Student: The target is the nitrate/nitrite response regulator NarL from Bacteroidota, possibly just one domain of it: MGVALHANNSHMKNTFYPDFKYPVADLSAYSLAIGVFVISLKSDEIIQFKPKDAISFKMWLEKYNVRNVDEEEC

The starting binder is an antibody Fv, numbered sequentially along each chain: VH: QVQLQQSGPRLVRPSQTLSLTCAISGDSSSSRFLKYNWIRQSPSRGLEWLGYTMYSSRWRNDYAVSVKSRITVNPDTSRNQFTLQLNSVTPEDTALYYCARGYFAVLGDYWGQGTLVTVSS VL: QSALTQPASVSGSPGQSITISCTGTSSDDVFLGVVSWYQQHPDKAPKVLLYYVTRRPSGVSSRFSGSKSGNTASLTISGLQAEDQADYHCSSLLKNNLYVFGGGTKLTVL

In silico complex, binder last:
């Protein structure tokens, strides 16, 4: 029962990283600078976030397949 | 590779509208998060960012507070160009105007050659 | 006033290293992670040297390097050469998607 709920869009809308005010469902893409994540929201707003633990935050973004634009040829 | 080519010098009278064009070549139209910026430079103010247009899921704009009431930056995808309009110019708008392409948080990885604009009666 | 402060001028001799600072206000620490540096020779457009503080675009010499500490980002030019004589500008993206430039630094090679 809980696994099925965690696999739908409702789960993503309720999935937050600690002290980060946006659910993962709102995130479109990111680029990483020194200690600062530059994040594009699905609303087209670009925000900056400095997590206390950059490795942990990056792993969270990767877990939910948020696009990393630094890994793209452009 | 990517090149930005600007229109030539402009002489504009006070209270008129300044219009400049920047033509882009070598750019991939499918890349998201490209920003098309206008910047100006004068001896008294140095480099001053004016605004951009950007495509991610839609075209959006952000403008410097100092010019926000007078500026418009528009894409023209049919001509591979983008434009600056600056209304109600004064002599304080006299400057060398640059266009620049940026990506994500980076303002200008490619710059145009500059267009001298003189606002004088 | 600009949110980014640079020294008006710096100088160095050929072969030496010099550092140009770009200092934000304390409330702007987050945006210093996205500082870019531009080189501008007389009568030329600016050319990007570094972005995201430390990253060099293809074709930019490894003599140019960047760092940040606290609310100051720095450009270091090692092995100074005569052609490095130029104006140097820092820029950053603020949290409301507005860009700002520092006031610029004139580098003289003596």

What site does it cover?

Tutor: Mostly strands, where the target's hydrophobic A29, A33, V36, V38 and I46 lie among polar S31, S40, D44 and Q48. The site extends to I34 in a loop and V69 and D70 in a helix. Every structure and every change in binding here is a prediction, not a measurement.

Student: Could VH S57E with VL N97E give the binder a tighter hold?

Tutor: No, a looser hold is predicted. VH S57 hydrogen-bonds to target D44, and VL N97 to the backbone of target I46. The mutant has no reliable pose, so repulsion between the new glutamates and this acidic stretch is only an inference.

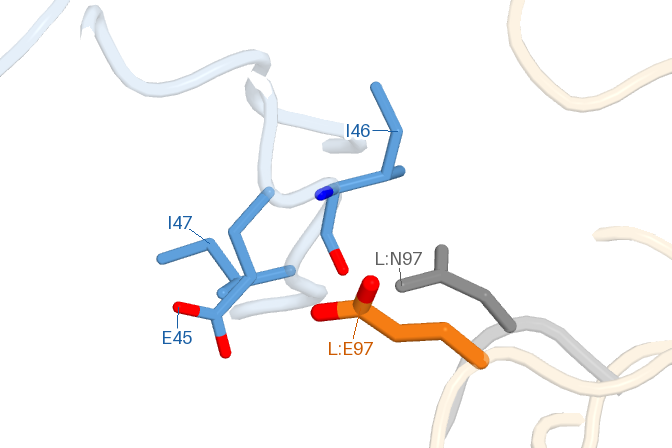
VL N97E is shown with the old side chain gray, the new one orange, and target E45, I46 and I47 blue. Throughout, dashed lines are the polar contacts of just the one model drawn; a bond that most other predictions lack is treated as absent in the text.

Student: Do VL F31G and T54I make a better or a worse binder?

Tutor: Neither; predicted binding stays comparable. VL position 31 only grazes target Q48 with or without its ring, and VL position 54 rests against target I34 either way. The starting design remains the incumbent, the best so far, on which each mutant is built.

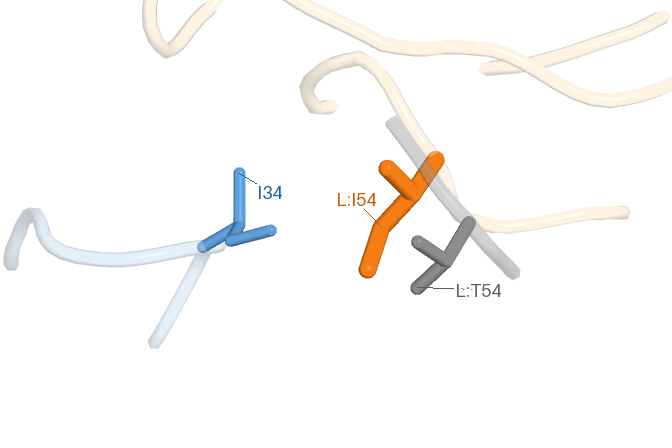
VL T54I is shown beside target I34.

Student: How would you classify the effect of VH R58K with VL Y52W on binding?

Tutor: Decreased, in the prediction. VH R58 hardly reaches target D44, whereas VL Y52, in CDR-L2, hydrogen-bonds to target S31 and lies against S31, L32 and A33. Tryptophan is bulkier and lacks the hydroxyl, a plausible cause, but the mutant cannot be placed confidently.

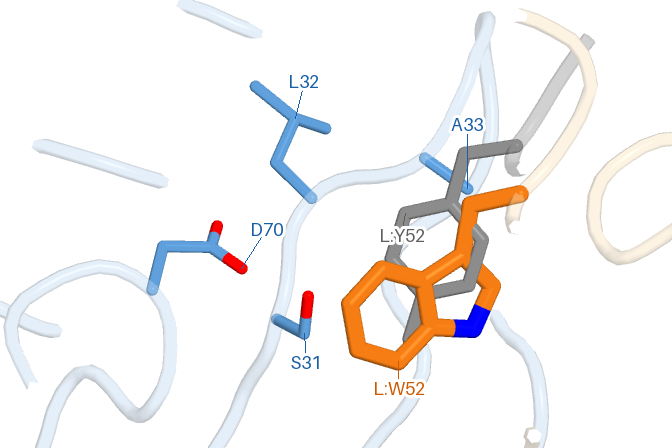
VL Y52W is shown with target S31, L32, A33 and D70.

Student: Could VL G33R with Y52W tighten the hold?

Tutor: No, the computed hold is far looser. VL G33, in CDR-L1, sits just within reach of target A33, I34 and V36. A long, charged arginine may suit that hydrophobic patch poorly, though there is no dependable pose and the tryptophan may share the blame.

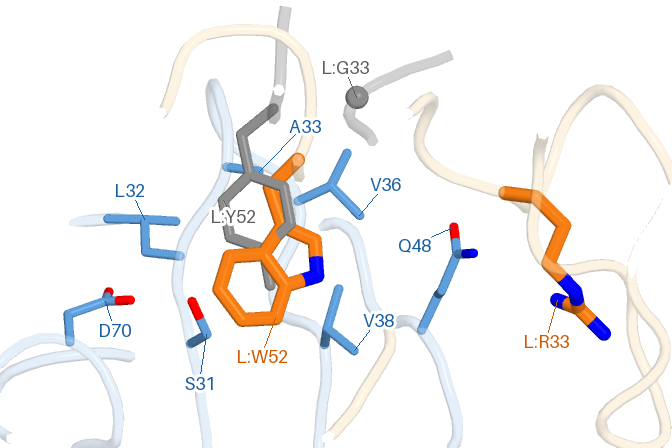
VL Y52W and G33R are shown with target S31, L32, A33, V36 and V38.

Student: Is the binder better or worse with VH R32P and F104V?

Tutor: Worse, by prediction. VH R32 sits near the like charge of target R67, while VH F104, in CDR-H3, nestles among target A29, Y30, S31, V38, S40 and V69. Losing that ring may outweigh any relief of repulsion, and proline may distort CDR-H1. The new arrangement is uncertain.

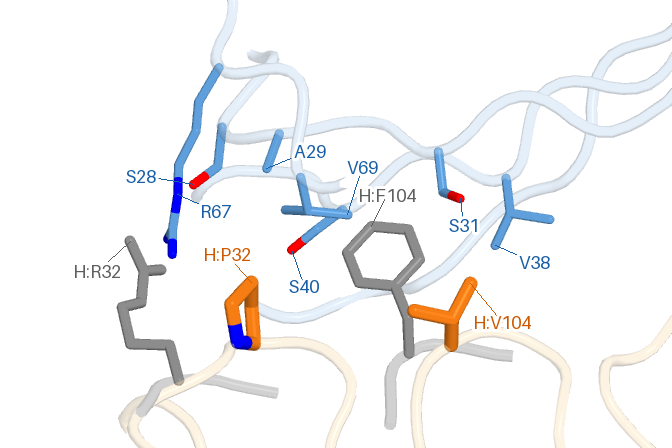
VH F104V and R32P are shown with target A29, V38, S40, R67 and V69.

Student: Is binding increased, decreased or unchanged by VH F33H with VL N97L?

Tutor: Greatly decreased, as modelled. VH F33 leans on target A29, S40 and V69, and histidine is more polar. Leucine at VL 97 has no side-chain group to bond with the backbone of target I46. Either could matter, and no trustworthy pose emerges.

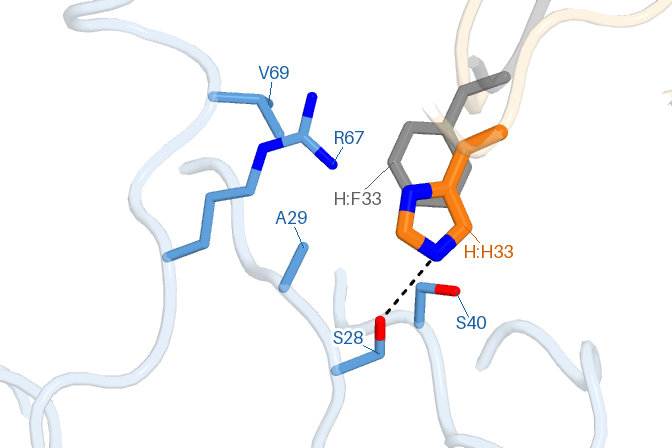
VH F33H is shown with target A29, S40 and V69.

Student: Could VH F33T with VL F31T strengthen the hold?

Tutor: No, a looser hold is expected, again without a settled pose. VL F31 scarcely meets the target and gives way to glycine in a comparable mutant, so I suspect the loss of the VH F33 ring from target A29 and V69.

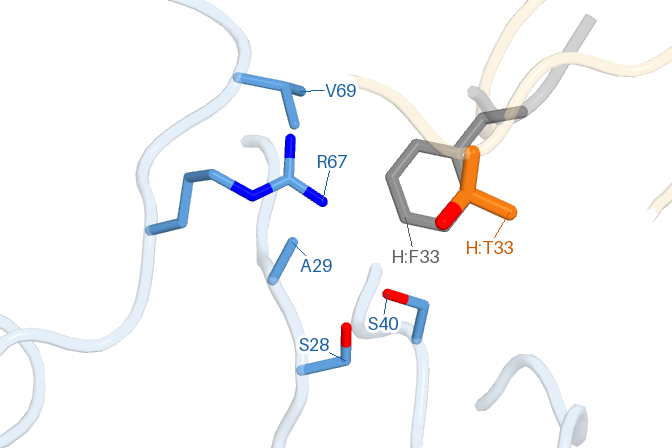
VH F33T is shown with target A29, S40 and V69.

Student: Do VL G33N and V34T make a better or a worse binder?

Tutor: A far better one, the prediction says. Both original residues only brush the target. Now VL N33 hydrogen-bonds to the backbone of target A33 and contacts I34 and V36, while VL T34 settles against target V38. VL N97 also gains a bond to target D44's backbone, though VL T54 leaves target I34. A closer CDR-L1 fit probably explains the gain, and both mutations enter the incumbent.

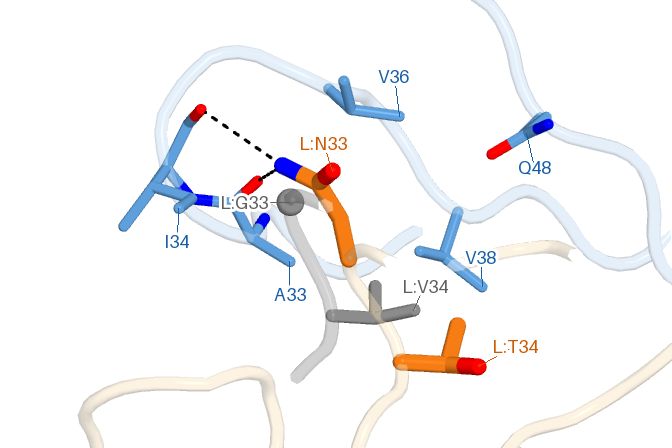
VL G33N and V34T are shown with target A33, I34, V36 and V38.

Student: How do you classify the effect of VH V106R with VL N33V?

Tutor: Predicted binding is increased, and this becomes the incumbent. VL V33 gives up the hydrogen bond but fits against target A33, I34 and V36, matching nonpolar with nonpolar. VH position 106 makes no lasting contact before or after. The valine is the more visible explanation, but its effect is not isolated.

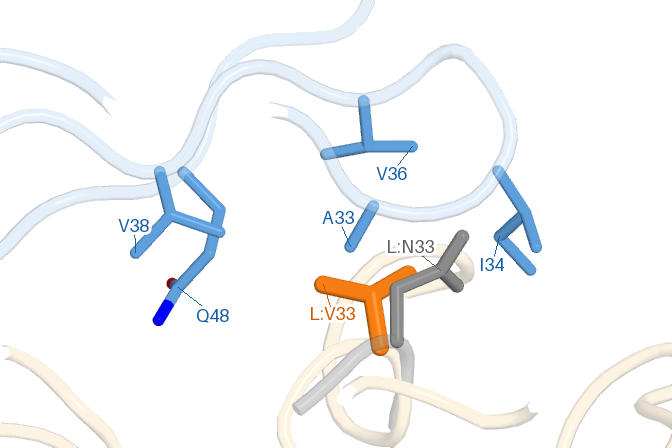
VL N33V is shown with target A33, I34 and V36.

Student: Could VH F104M with A105M give a tighter hold?

Tutor: No, a far looser one is predicted. VH M104 keeps target V38 and S40 and adds I39 and I46, but loses A29, Y30, S31 and V69. VH M105 reaches target V38 and I46 through Q48, where alanine makes little contact. Meanwhile VH F33 shifts from target A29 and V69 to D44 and I46. The new contacts apparently cannot replace the aromatic packing.

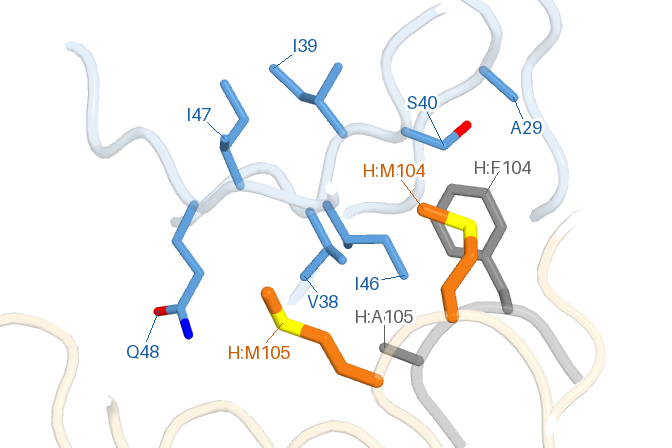
VH F104M and A105M are shown with target V38, I39, S40, I46 and Q48.

Student: Is the binder better or worse with VH Y103K and VL V33N?

Tutor: Worse, as computed. VH position 103 trades packing against target V69 for a salt bridge to target E72. VL N33 keeps target V36 and hydrogen-bonds to Q48, but leaves A33 and I34, and VL T34 loses target V38. Exchanging nonpolar contact for polar bonds seems a poor bargain here.

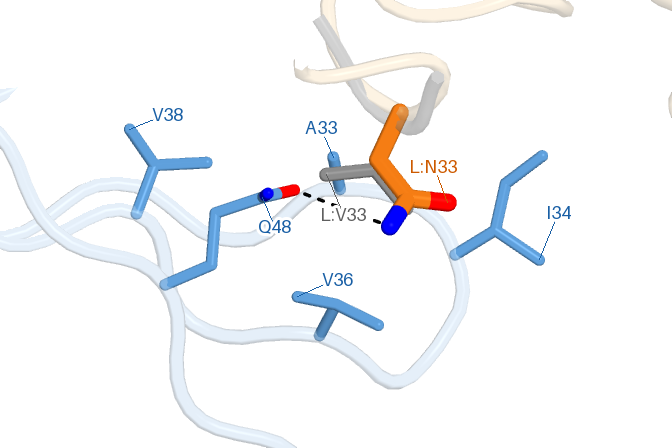
VL V33N is shown with target A33, I34, V36 and Q48.

Student: Do VH R60N and VL V33K increase binding, decrease it or leave it unchanged?

Tutor: They sharply decrease predicted binding. In the incumbent, VH R60 bonds to target S43's backbone and lies along D44, while VL V33 covers the hydrophobic patch. Lysine would bring a charge to that patch, a likely cost, although the mutant has no credible pose to confirm it.

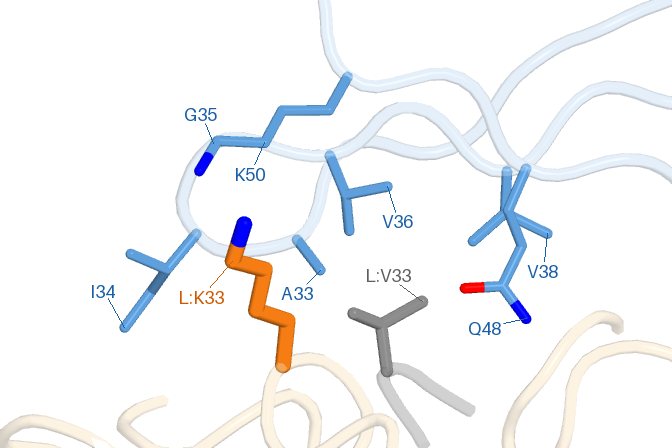
VL V33K is shown with target A33, I34, V36 and K50.

Student: Could VH R60S with R106K tighten the hold?

Tutor: No, the modelled hold stays similar, and the incumbent stands. VH S60 loses the bond to target S43 and only skims D44, while VH position 106 still has no stable partner. VH R60 thus looks dispensable, which points toward VL V33K as the previous mutant's main problem.

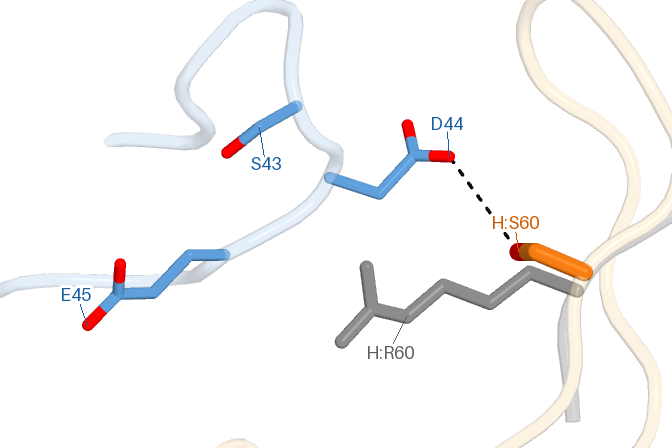
VH R60S is shown with target S43, D44 and E45.

Student: Do VH L34S and Y36W make a better or a worse binder?

Tutor: Neither; it is predicted to be comparable, so they are not kept. Neither position steadily contacts the target, before or after. Elsewhere, VH R32 gains a salt bridge to target D44 and VH Y103 loses target V69, among shifts that may offset one another.

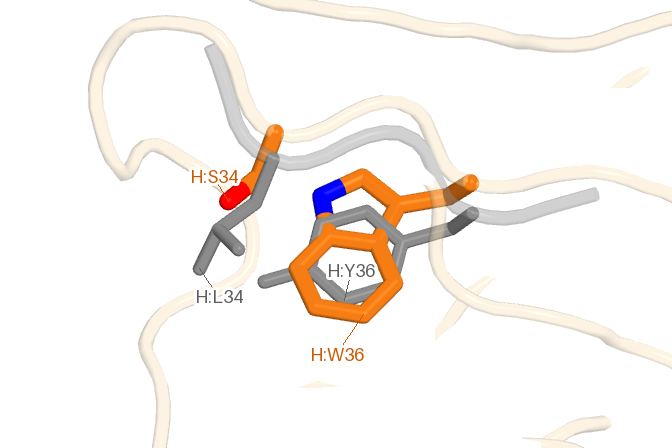
VH L34S and Y36W are shown with no target residue close enough to draw.

Student: How would you classify VH F104I with VL T54I?

Tutor: Computed binding is decreased. Of the ring's broad footprint, VH I104 retains only target V69, and VH F33 loses target S40 and V69. VL I54 still meets target I34 and appears in an earlier neutral mutant, so the missing phenylalanine is the likelier cause.

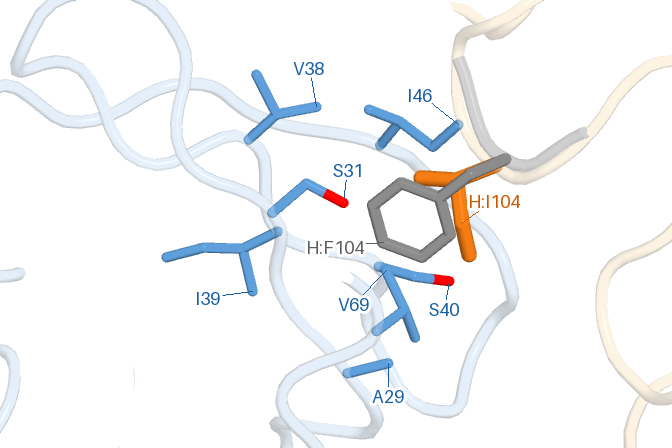
VH F104I is shown with target A29, S31, V38, S40 and V69.

Student: Could VH F33W with VL D29I give a tighter hold?

Tutor: No, the expected hold stays similar. VH W33 keeps target A29 and V69 and exchanges S40 for R67, suggesting that another large aromatic can serve. VL position 29 stays marginal, passing from target K50 to Q48. Neither mutation is kept.

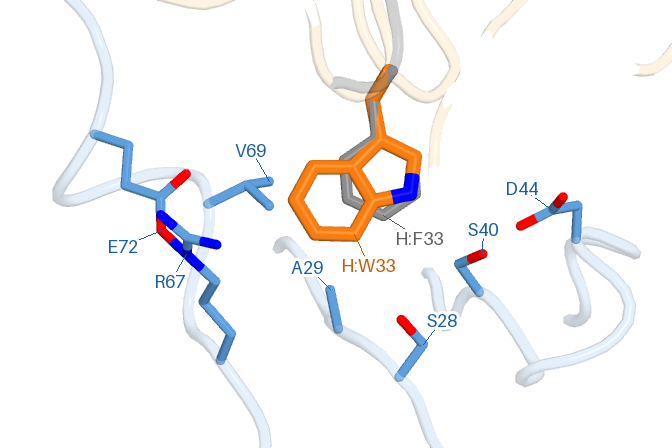
VH F33W is shown with target A29, S40, R67 and V69.

Student: Which design is best overall?

Tutor: The incumbent carrying VH V106R, VL G33V and VL V34T. It has a confidently modelled interface and is predicted to bind far better than the start: VH: QVQLQQSGPRLVRPSQTLSLTCAISGDSSSSRFLKYNWIRQSPSRGLEWLGYTMYSSRWRNDYAVSVKSRITVNPDTSRNQFTLQLNSVTPEDTALYYCARGYFARLGDYWGQGTLVTVSS VL: QSALTQPASVSGSPGQSITISCTGTSSDDVFLVTVSWYQQHPDKAPKVLLYYVTRRPSGVSSRFSGSKSGNTASLTISGLQAEDQADYHCSSLLKNNLYVFGGGTKLTVL

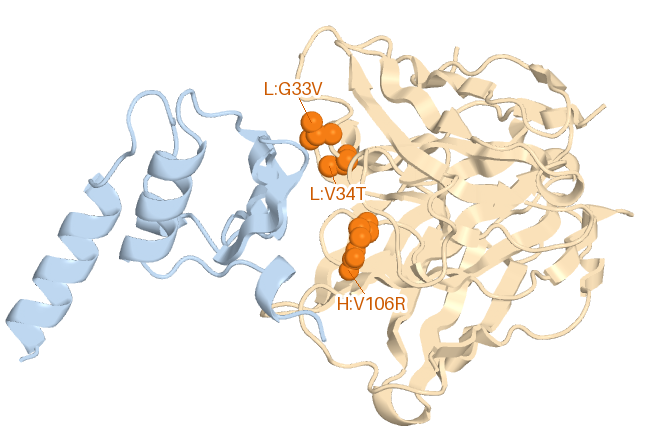
The whole final complex is shown with the target pale blue, the binder pale orange and side chains that differ from the start as orange spheres.

Student: What does this target want from a binder?

Tutor: The predictions favor aromatic packing around target A29 and V69: phenylalanine at VH 104, phenylalanine or tryptophan at VH 33, and probably tyrosine at VH 103. They also favor compact side chains against target A33, I34, V36 and V38, with valine at VL 33 and threonine at VL 34. Around these, the best design keeps VL Y52 against target A33, VL N97 bonded to the target backbone, and an untested salt bridge from VL R55 to target D70. VH 60, VL 31 and VL 54 appear more tolerant.

The predictions disfavor aliphatic replacements at VH 104, smaller polar residues at VH 33, positive charge at VL 33, tryptophan at VL 52, and glutamates near target D44 and E45. Because the mutations come in pairs, each preference at a single position remains an inference.